# Mutating a nanobody against a DUF951 domain-containing protein

The nanobody covered a patch of strands and loops on its target, a DUF951 domain-containing protein from Bacillota. The loops presented cysteines, glycines, leucines and a glutamate, while the strands added a mixture of hydrophobic, polar and charged side chains.

Target sequence: MKKYKVDDIVSLKKGHPCGENLWQIQRMGADIKLKCLGCDKNIWMKRLDFDKKIRKIKDKDGKMVAIVNYNPEEE

Starting nanobody: EVQLVESGGGLVQPGGSLRLSCAASGFTISTYIIAWFRQAPGKEREGVSGILGVVNRTYYADSVKGRFTISSDNAKNTVYLQMNSLRPEDTAVYYCARTVIRGGRPLVPSGATYWGKGTLVTVSS

Predicted starting complex, target first:
Amino acid sequence: MKKYKVDDIVSLKKGHPCGENLWQIQRMGADIKLKCLGCDKNIWMKRLDFDKKIRKIKDKDGKMVAIVNYNPEEE
Amino acid sequence: EVQLVESGGGLVQPGGSLRLSCAASGFTISTYIIAWFRQAPGKEREGVSGILGVVNRTYYADSVKGRFTISSDNAKNTVYLQMNSLRPEDTAVYYCARTVIRGGRPLVPSGATYWGKGTLVTVSS
């Protein structure tokens, strides 16, 4: 079951060097395109790497919740 | 096209209040840092306050903390700056900008990618 989609806001194991740790998913495929919300820079990573590094996701109420507890079907 | 339109400037007495608005078009504000900068006569443009609306993260210059409050209404695509306890030194043209963190700092003019035209705030007796 897929836990995330394009436009979702996430945080990763480590933040971006600019000092922010909020990313918007821009594209999904074998690679994931992410935009840093602090500095507007885009990065790409393999989907398998992204799945290991994702930690939190913004829920429908605007709260950043742990990805392991997140159920997108309850949204 | 990206546009930022400021409004709400005017003349106010010391100790008074004003609320500035920044209406954005051509993009959705919630996932960008929207910030207010100001420029007094003979001075450099300086950062005042900023917001990342998607998570309500806010930034303030030390000189305005406790007096100014930034907020956003994502449905109206608009950012507000509530300015209380105004002082003569707050007199400036206030600019809304879409900005990025530069060198670890969120309120530096070099981080602004788009600027509004500005709205004049005058604090005088």
């Amino acid at each position: 079951m897929k836990k995330y989609k394009v436009d979702d806001i996430v945080s990763l194991k480590k933040g971006h060097p600019c000092g922010e740790n909020l990313w918007q998913i821009q594209r999904m495929g074998a690679d994931i395109k992410l935009k840093c919300l602090g500095c507007d820079k885009n990065i790409w990573m393999k989907r398998l790497d992204f799945d290991k590094k994702i930690r939190k996701i913004k829920d429908k109420d605007g709260k950043m919740v742990a990805i392991v507890n997140y159920n997108p079907e309850e949204e | 096209e990206v546009q930022l339109v400021e409004s709400g400037g005017g003349l106010v007495q010391p100790g008074g209040s004003l609320r500035l608005s920044c209406a954005a078009s051509g993009f959705t504000i919630s996932t960008y840092i929207i910030a207010w900068f100001r420029q007094a006569p003979g001075k450099e443009r300086e950062g005042v306050s900023g917001i990342l609306g998607v998570v309500n993260r806010t930034y303030y210059a030390d000189s305005v903390k406790g007096r100014f409050t930034i907020s956003s209404d994502n449905a109206k695509n608009t950012v507000y700056l509530q300015m209380n306890s105004l002082r003569p030194e707050d007199t400036a043209v206030y600019y809304c900008a879409r900005t990025v963190i530069r060198g670890g700092r969120p309120l530096v003019p070099s981080g602004a990618t788009y600027w509004g035209k500005g709205t004049l705030v005058t604090v005088s007796s």

All structures and binding effects described here were computed, and none was measured.

In the starting model, the nanobody's CDR1 loop lay against target G38 and D40. CDR2 covered target I9, L22, L37 and K58 and formed a salt bridge with target E20, while CDR3 met target C18, G38, C39 and D40. Each mutant was made from, and compared with, the best design so far, called the template. Mutated positions always belong to the nanobody, whose numbering, like the target's, is sequential along the chain shown.

1. The first mutant combined R to F at position 57 with I to H at position 101. R57 had made the salt bridge to target E20, and I101 had touched target C18 and G38, sharing a backbone hydrogen bond with the latter. The mutant was predicted to bind much more weakly. F57 rested on target L22, while H101 kept the G38 contacts, touched target E20 and hydrogen-bonded to the C18 backbone. Losing the salt bridge was a likely cost, although the two effects were not separated.

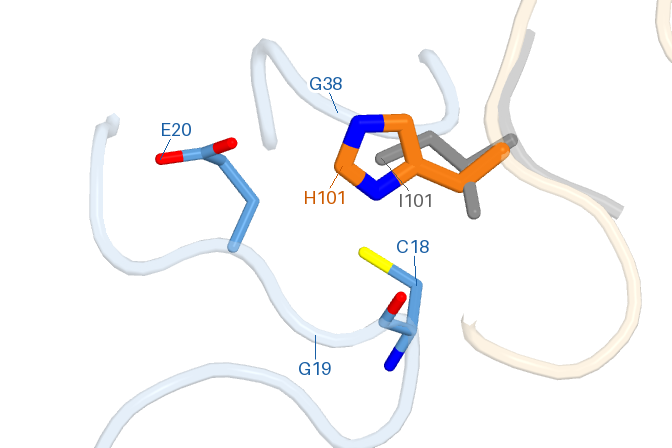
I to H at position 101 is shown with the old side chain in gray, the new one in orange, and target C18, G19, E20 and G38 in blue. The close-ups each come from a single predicted structure, whose polar contacts are dashed; the text counts only contacts that most of the models share.

2. R to T at position 98 was paired with V to L at position 100. In CDR3, R98 had only grazed target D40, and V100 had rested against target C39 and D40. This mutant ranked far lower. It could not be placed reliably on the target, so no contacts explained the drop.

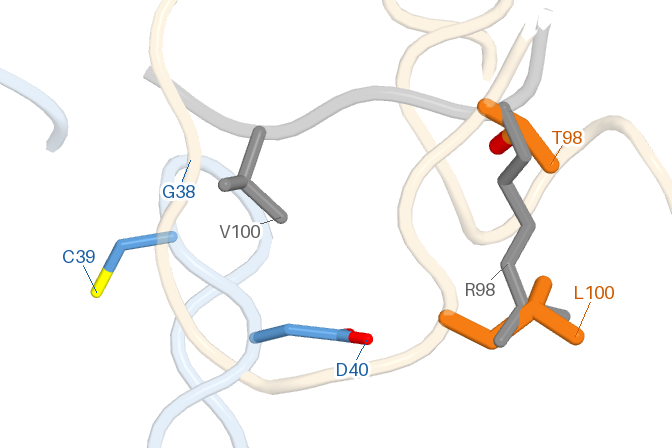
R to T at position 98 and V to L at position 100 are laid onto the template's pose beside target G38, C39 and D40.

3. G to I at position 53, in CDR2, and P to V at position 109, in CDR3, replaced residues with no persistent target contact. The pair was predicted to impair binding. Neither new residue engaged the target consistently. Glycine and proline both influence backbone geometry, so a change in loop shape was a possible cause.

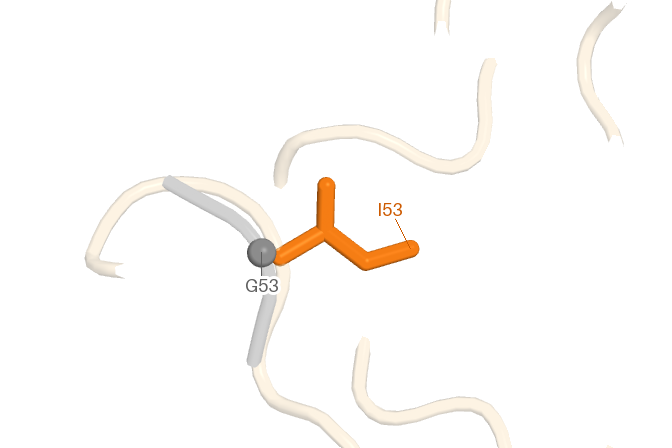
G to I at position 53 is shown, with no target residue near enough to draw.

4. T to I at position 99 accompanied V to I at position 100. T99 had made no lasting contact, whereas V100 had touched target C39 and D40. The ranking was essentially unchanged, and the template was kept. I99 also lacked a stable contact, and I100 met the same partners as valine, suggesting that a slightly larger β-branched residue fitted but added little.

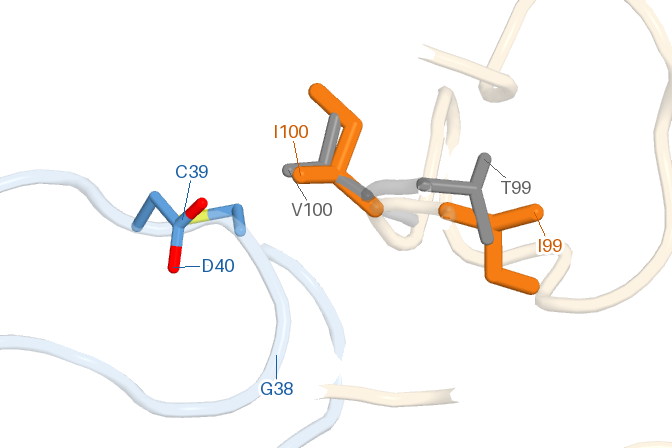
T to I at position 99 and V to I at position 100 appear with target G38, C39 and D40.

5. V to Y at position 54 changed a CDR2 residue that had leaned on target I9 and K58. The mutant was expected to be a much weaker binder. Its placement on the target was uncertain, but the aromatic ring may have been too bulky for the space valine occupied.

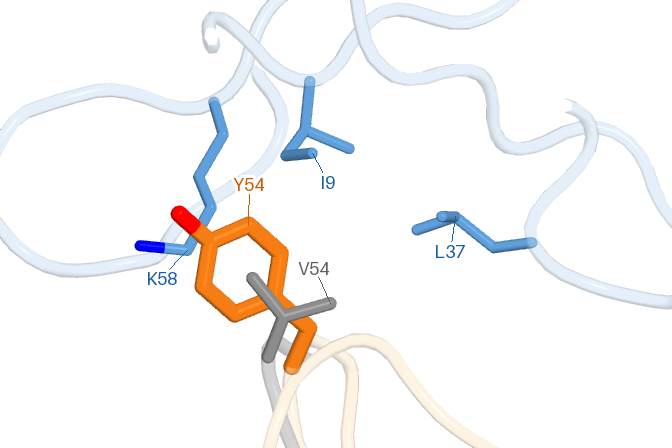
V to Y at position 54 is shown near target I9, L37 and K58.

6. T to H at position 31 and I to V at position 33 both altered CDR1. T31 had brushed target I9, Q24, K35 and L37, and I33 had covered target G38. The mutant ranked far lower. No dependable complex emerged, leaving it unclear whether the larger histidine, the shorter valine or both were responsible.

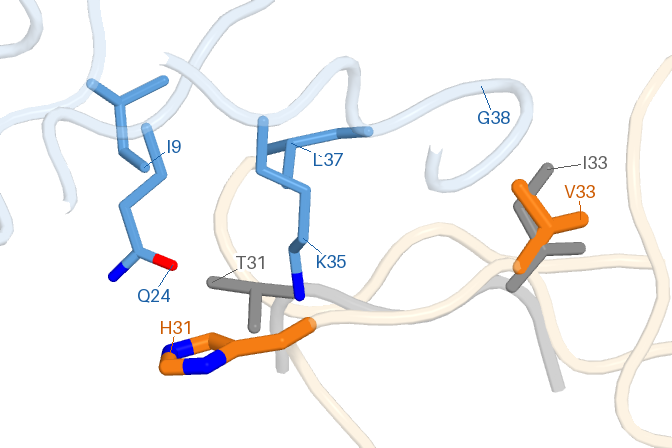
T to H at position 31 and I to V at position 33 appear with target I9, Q24, K35, L37 and G38.

7. I to V at position 101 shortened the side chain lying against target C18 and G38. Predicted binding stayed about the same, and the mutation was not retained. V101 lost the C18 contact but kept both the packing and the backbone hydrogen bond at G38, which may have been the more important partner.

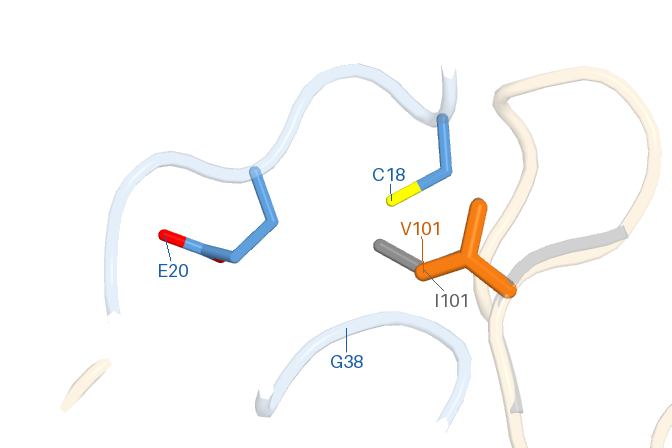
I to V at position 101 is shown beside target C18, E20 and G38.

8. R to W at position 57 replaced the salt-bridge partner of target E20. This single mutation was predicted to impair binding severely. The model gave no trustworthy binding orientation. Tryptophan is bulky and uncharged, so the result, like that of the first mutant, suggested a need for a flexible, positive side chain here.

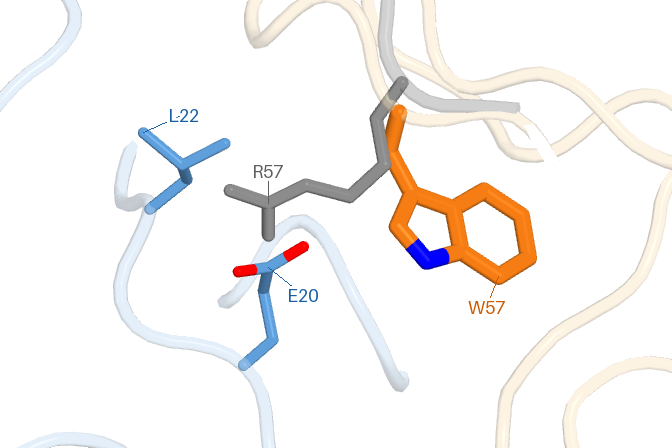
R to W at position 57 is laid onto the template's pose near target E20 and L22.

9. T to I at position 31 was combined with V to P at position 100. T31 had made only glancing contacts, and V100 had met target C39 and D40. The mutant ranked lower. I31 settled against target Q24 and made a backbone hydrogen bond to target K35, while P100 kept only the C39 contact. The lost D40 contact or proline's rigid backbone could have been the cost.

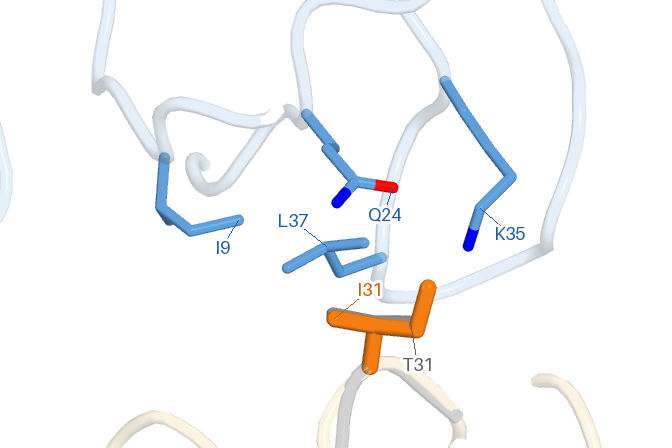
T to I at position 31 is shown with target I9, Q24, K35 and L37.

10. T to I at position 31 was then made alone, where threonine had skimmed target I9, Q24, K35 and L37. The mutant ranked about level with the template, which stayed in place. I31 again touched target Q24. Its apparent neutrality pointed to proline as the likelier liability in the preceding mutant.

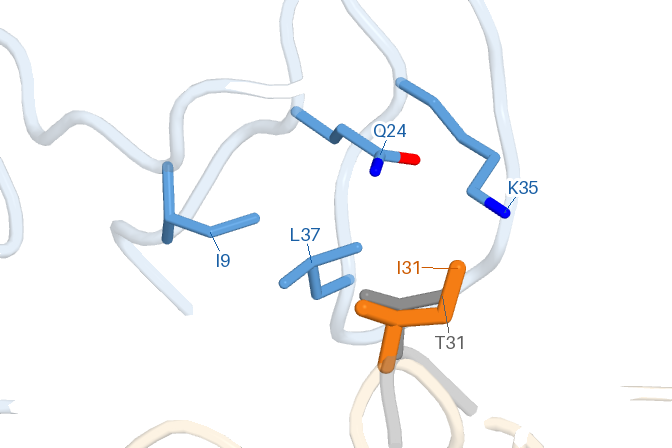
T to I at position 31 appears among target I9, Q24, K35 and L37.

11. R to K at position 57 exchanged the arginine paired with target E20 for another basic residue. The mutant was predicted to bind more tightly and became the template. K57 preserved the salt bridge, supporting the importance of positive charge. The contacts did not explain lysine's advantage, though its smaller charged group may have fitted better.

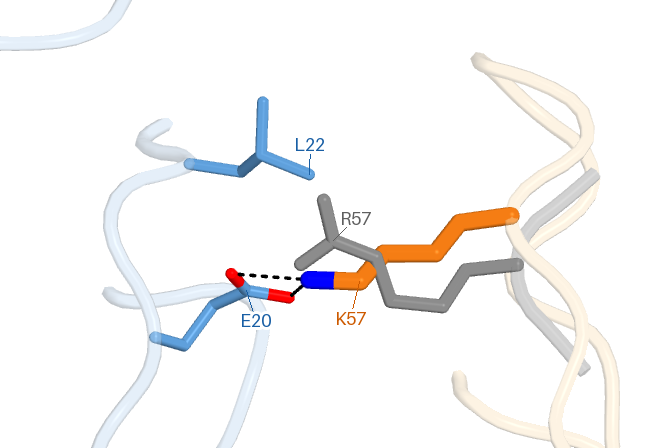
R to K at position 57 is shown beside target E20 and L22.

12. V to G at position 54 removed the side chain that had touched target I9 and K58. The mutant was expected to be a far weaker binder. G54 made a backbone hydrogen bond to target K58, and nanobody K57 gained packing against target E20, but valine's contacts disappeared. Together with the tyrosine result, this suggested that the site needed a hydrophobic group of modest size.

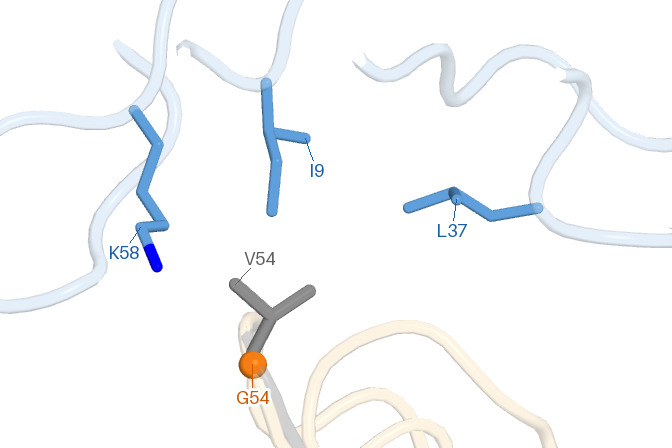
V to G at position 54 appears with target I9, L37 and K58.

13. I to R at position 33 was joined by I to L at position 101. Both isoleucines had rested on target G38, with I101 also hydrogen-bonded to its backbone. The pair was predicted to improve binding and was carried forward with K57 as the new template. R33 kept the G38 contact, formed a salt bridge with target E20 and hydrogen-bonded to the backbone of target L37. L101 retained the backbone bond and spread across target C18, G19 and G38. Nanobody T31 also gained packing against target Q24 and a backbone hydrogen bond to target K35. Both the added charge pairing and the broader packing could have helped, but neither mutation was tested alone.

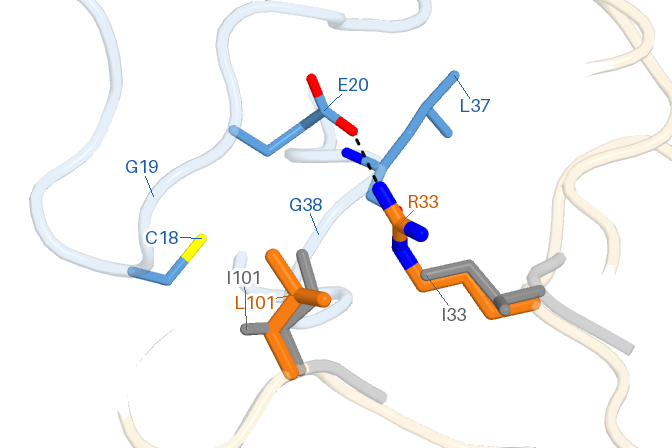
I to R at position 33 and I to L at position 101 are shown with target C18, G19, E20, L37 and G38.

14. V to F at position 54 came with V to N at position 100. In this template, the valines had touched target I9 and C39, respectively. The mutant ranked far lower. Its binding geometry remained uncertain. Phenylalanine may have crowded the site, as proposed for tyrosine, and polar asparagine may have been a poor substitute for valine's nonpolar surface.

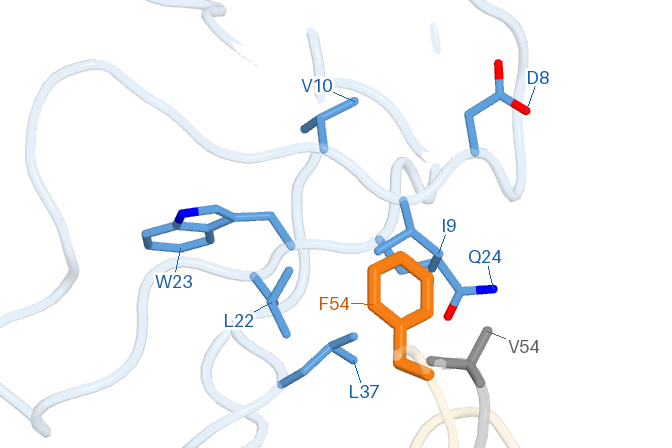
V to F at position 54 is laid onto the template's pose among target residues including I9, L22, Q24 and L37.

15. Y to E at position 32 was paired with L to R at position 101. Y32 had lain against target K35 and D40, and L101 against target C18, G19 and G38. The mutant was predicted to bind much more weakly. E32 formed a salt bridge with target K35 but sat close to the negative target D40, and nanobody T31 lost its backbone hydrogen bond. R101 kept leucine's contacts and added a hydrogen bond to the target C18 backbone. Repulsion and lost aromatic packing at position 32 were plausible causes, although arginine could have contributed.

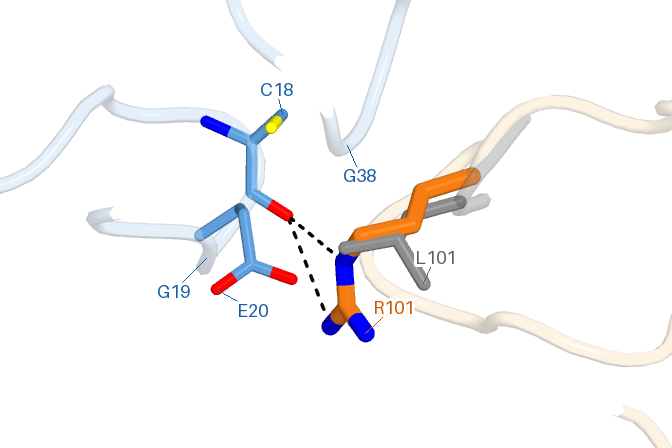
L to R at position 101 is shown near target C18, G19, E20 and G38.

16. Y to K at position 32 accompanied V to W at position 100. Y32 had contacted target K35 and D40, and V100 target C39. The mutant was expected to be a much weaker binder. Without a reliable model of the complex, the reasons remained speculative: lysine may have been repelled by target K35, or tryptophan may have been too large.

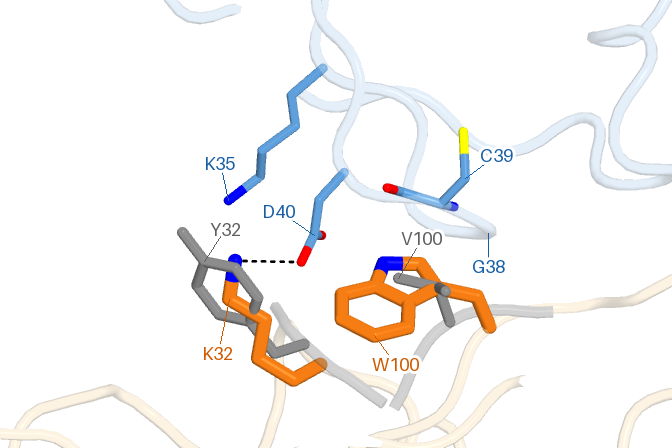
Y to K at position 32 and V to W at position 100 are laid onto the template's pose beside target K35, G38, C39 and D40.

The best design overall was mutant 13, carrying I to R at position 33, R to K at position 57 and I to L at position 101. It ranked higher than the starting nanobody, and its interface was predicted with confidence.

Final nanobody: EVQLVESGGGLVQPGGSLRLSCAASGFTISTYRIAWFRQAPGKEREGVSGILGVVNKTYYADSVKGRFTISSDNAKNTVYLQMNSLRPEDTAVYYCARTVLRGGRPLVPSGATYWGKGTLVTVSS

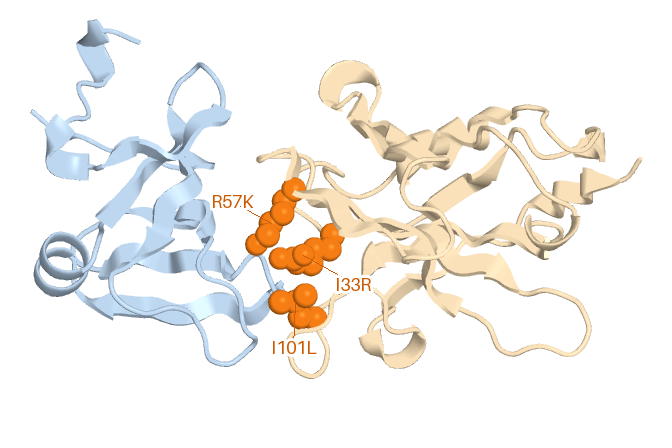
The final complex is shown with the target in pale blue, the nanobody in pale orange and the side chains that differ from the start as orange spheres.

The predictions favored positive charge near target E20, supplied by nanobody K57 and R33. They also favored an aliphatic residue at position 101 with a backbone hydrogen bond to target G38, although the benefits of R33 and L101 were seen only together. Compact hydrophobic side chains suited position 54, against target I9, and position 100, against target C39. The best design also kept T31 and Y32 near target K35, L52 on target L37 and V55 on target L22.

The predictions argued against aromatic residues at positions 54 and 57, and against removing the side chain at 54. More tentatively, because the evidence came from paired mutations, they disfavored charge at position 32, anything tried other than valine or isoleucine at 100, and replacement of nanobody G53 and P109.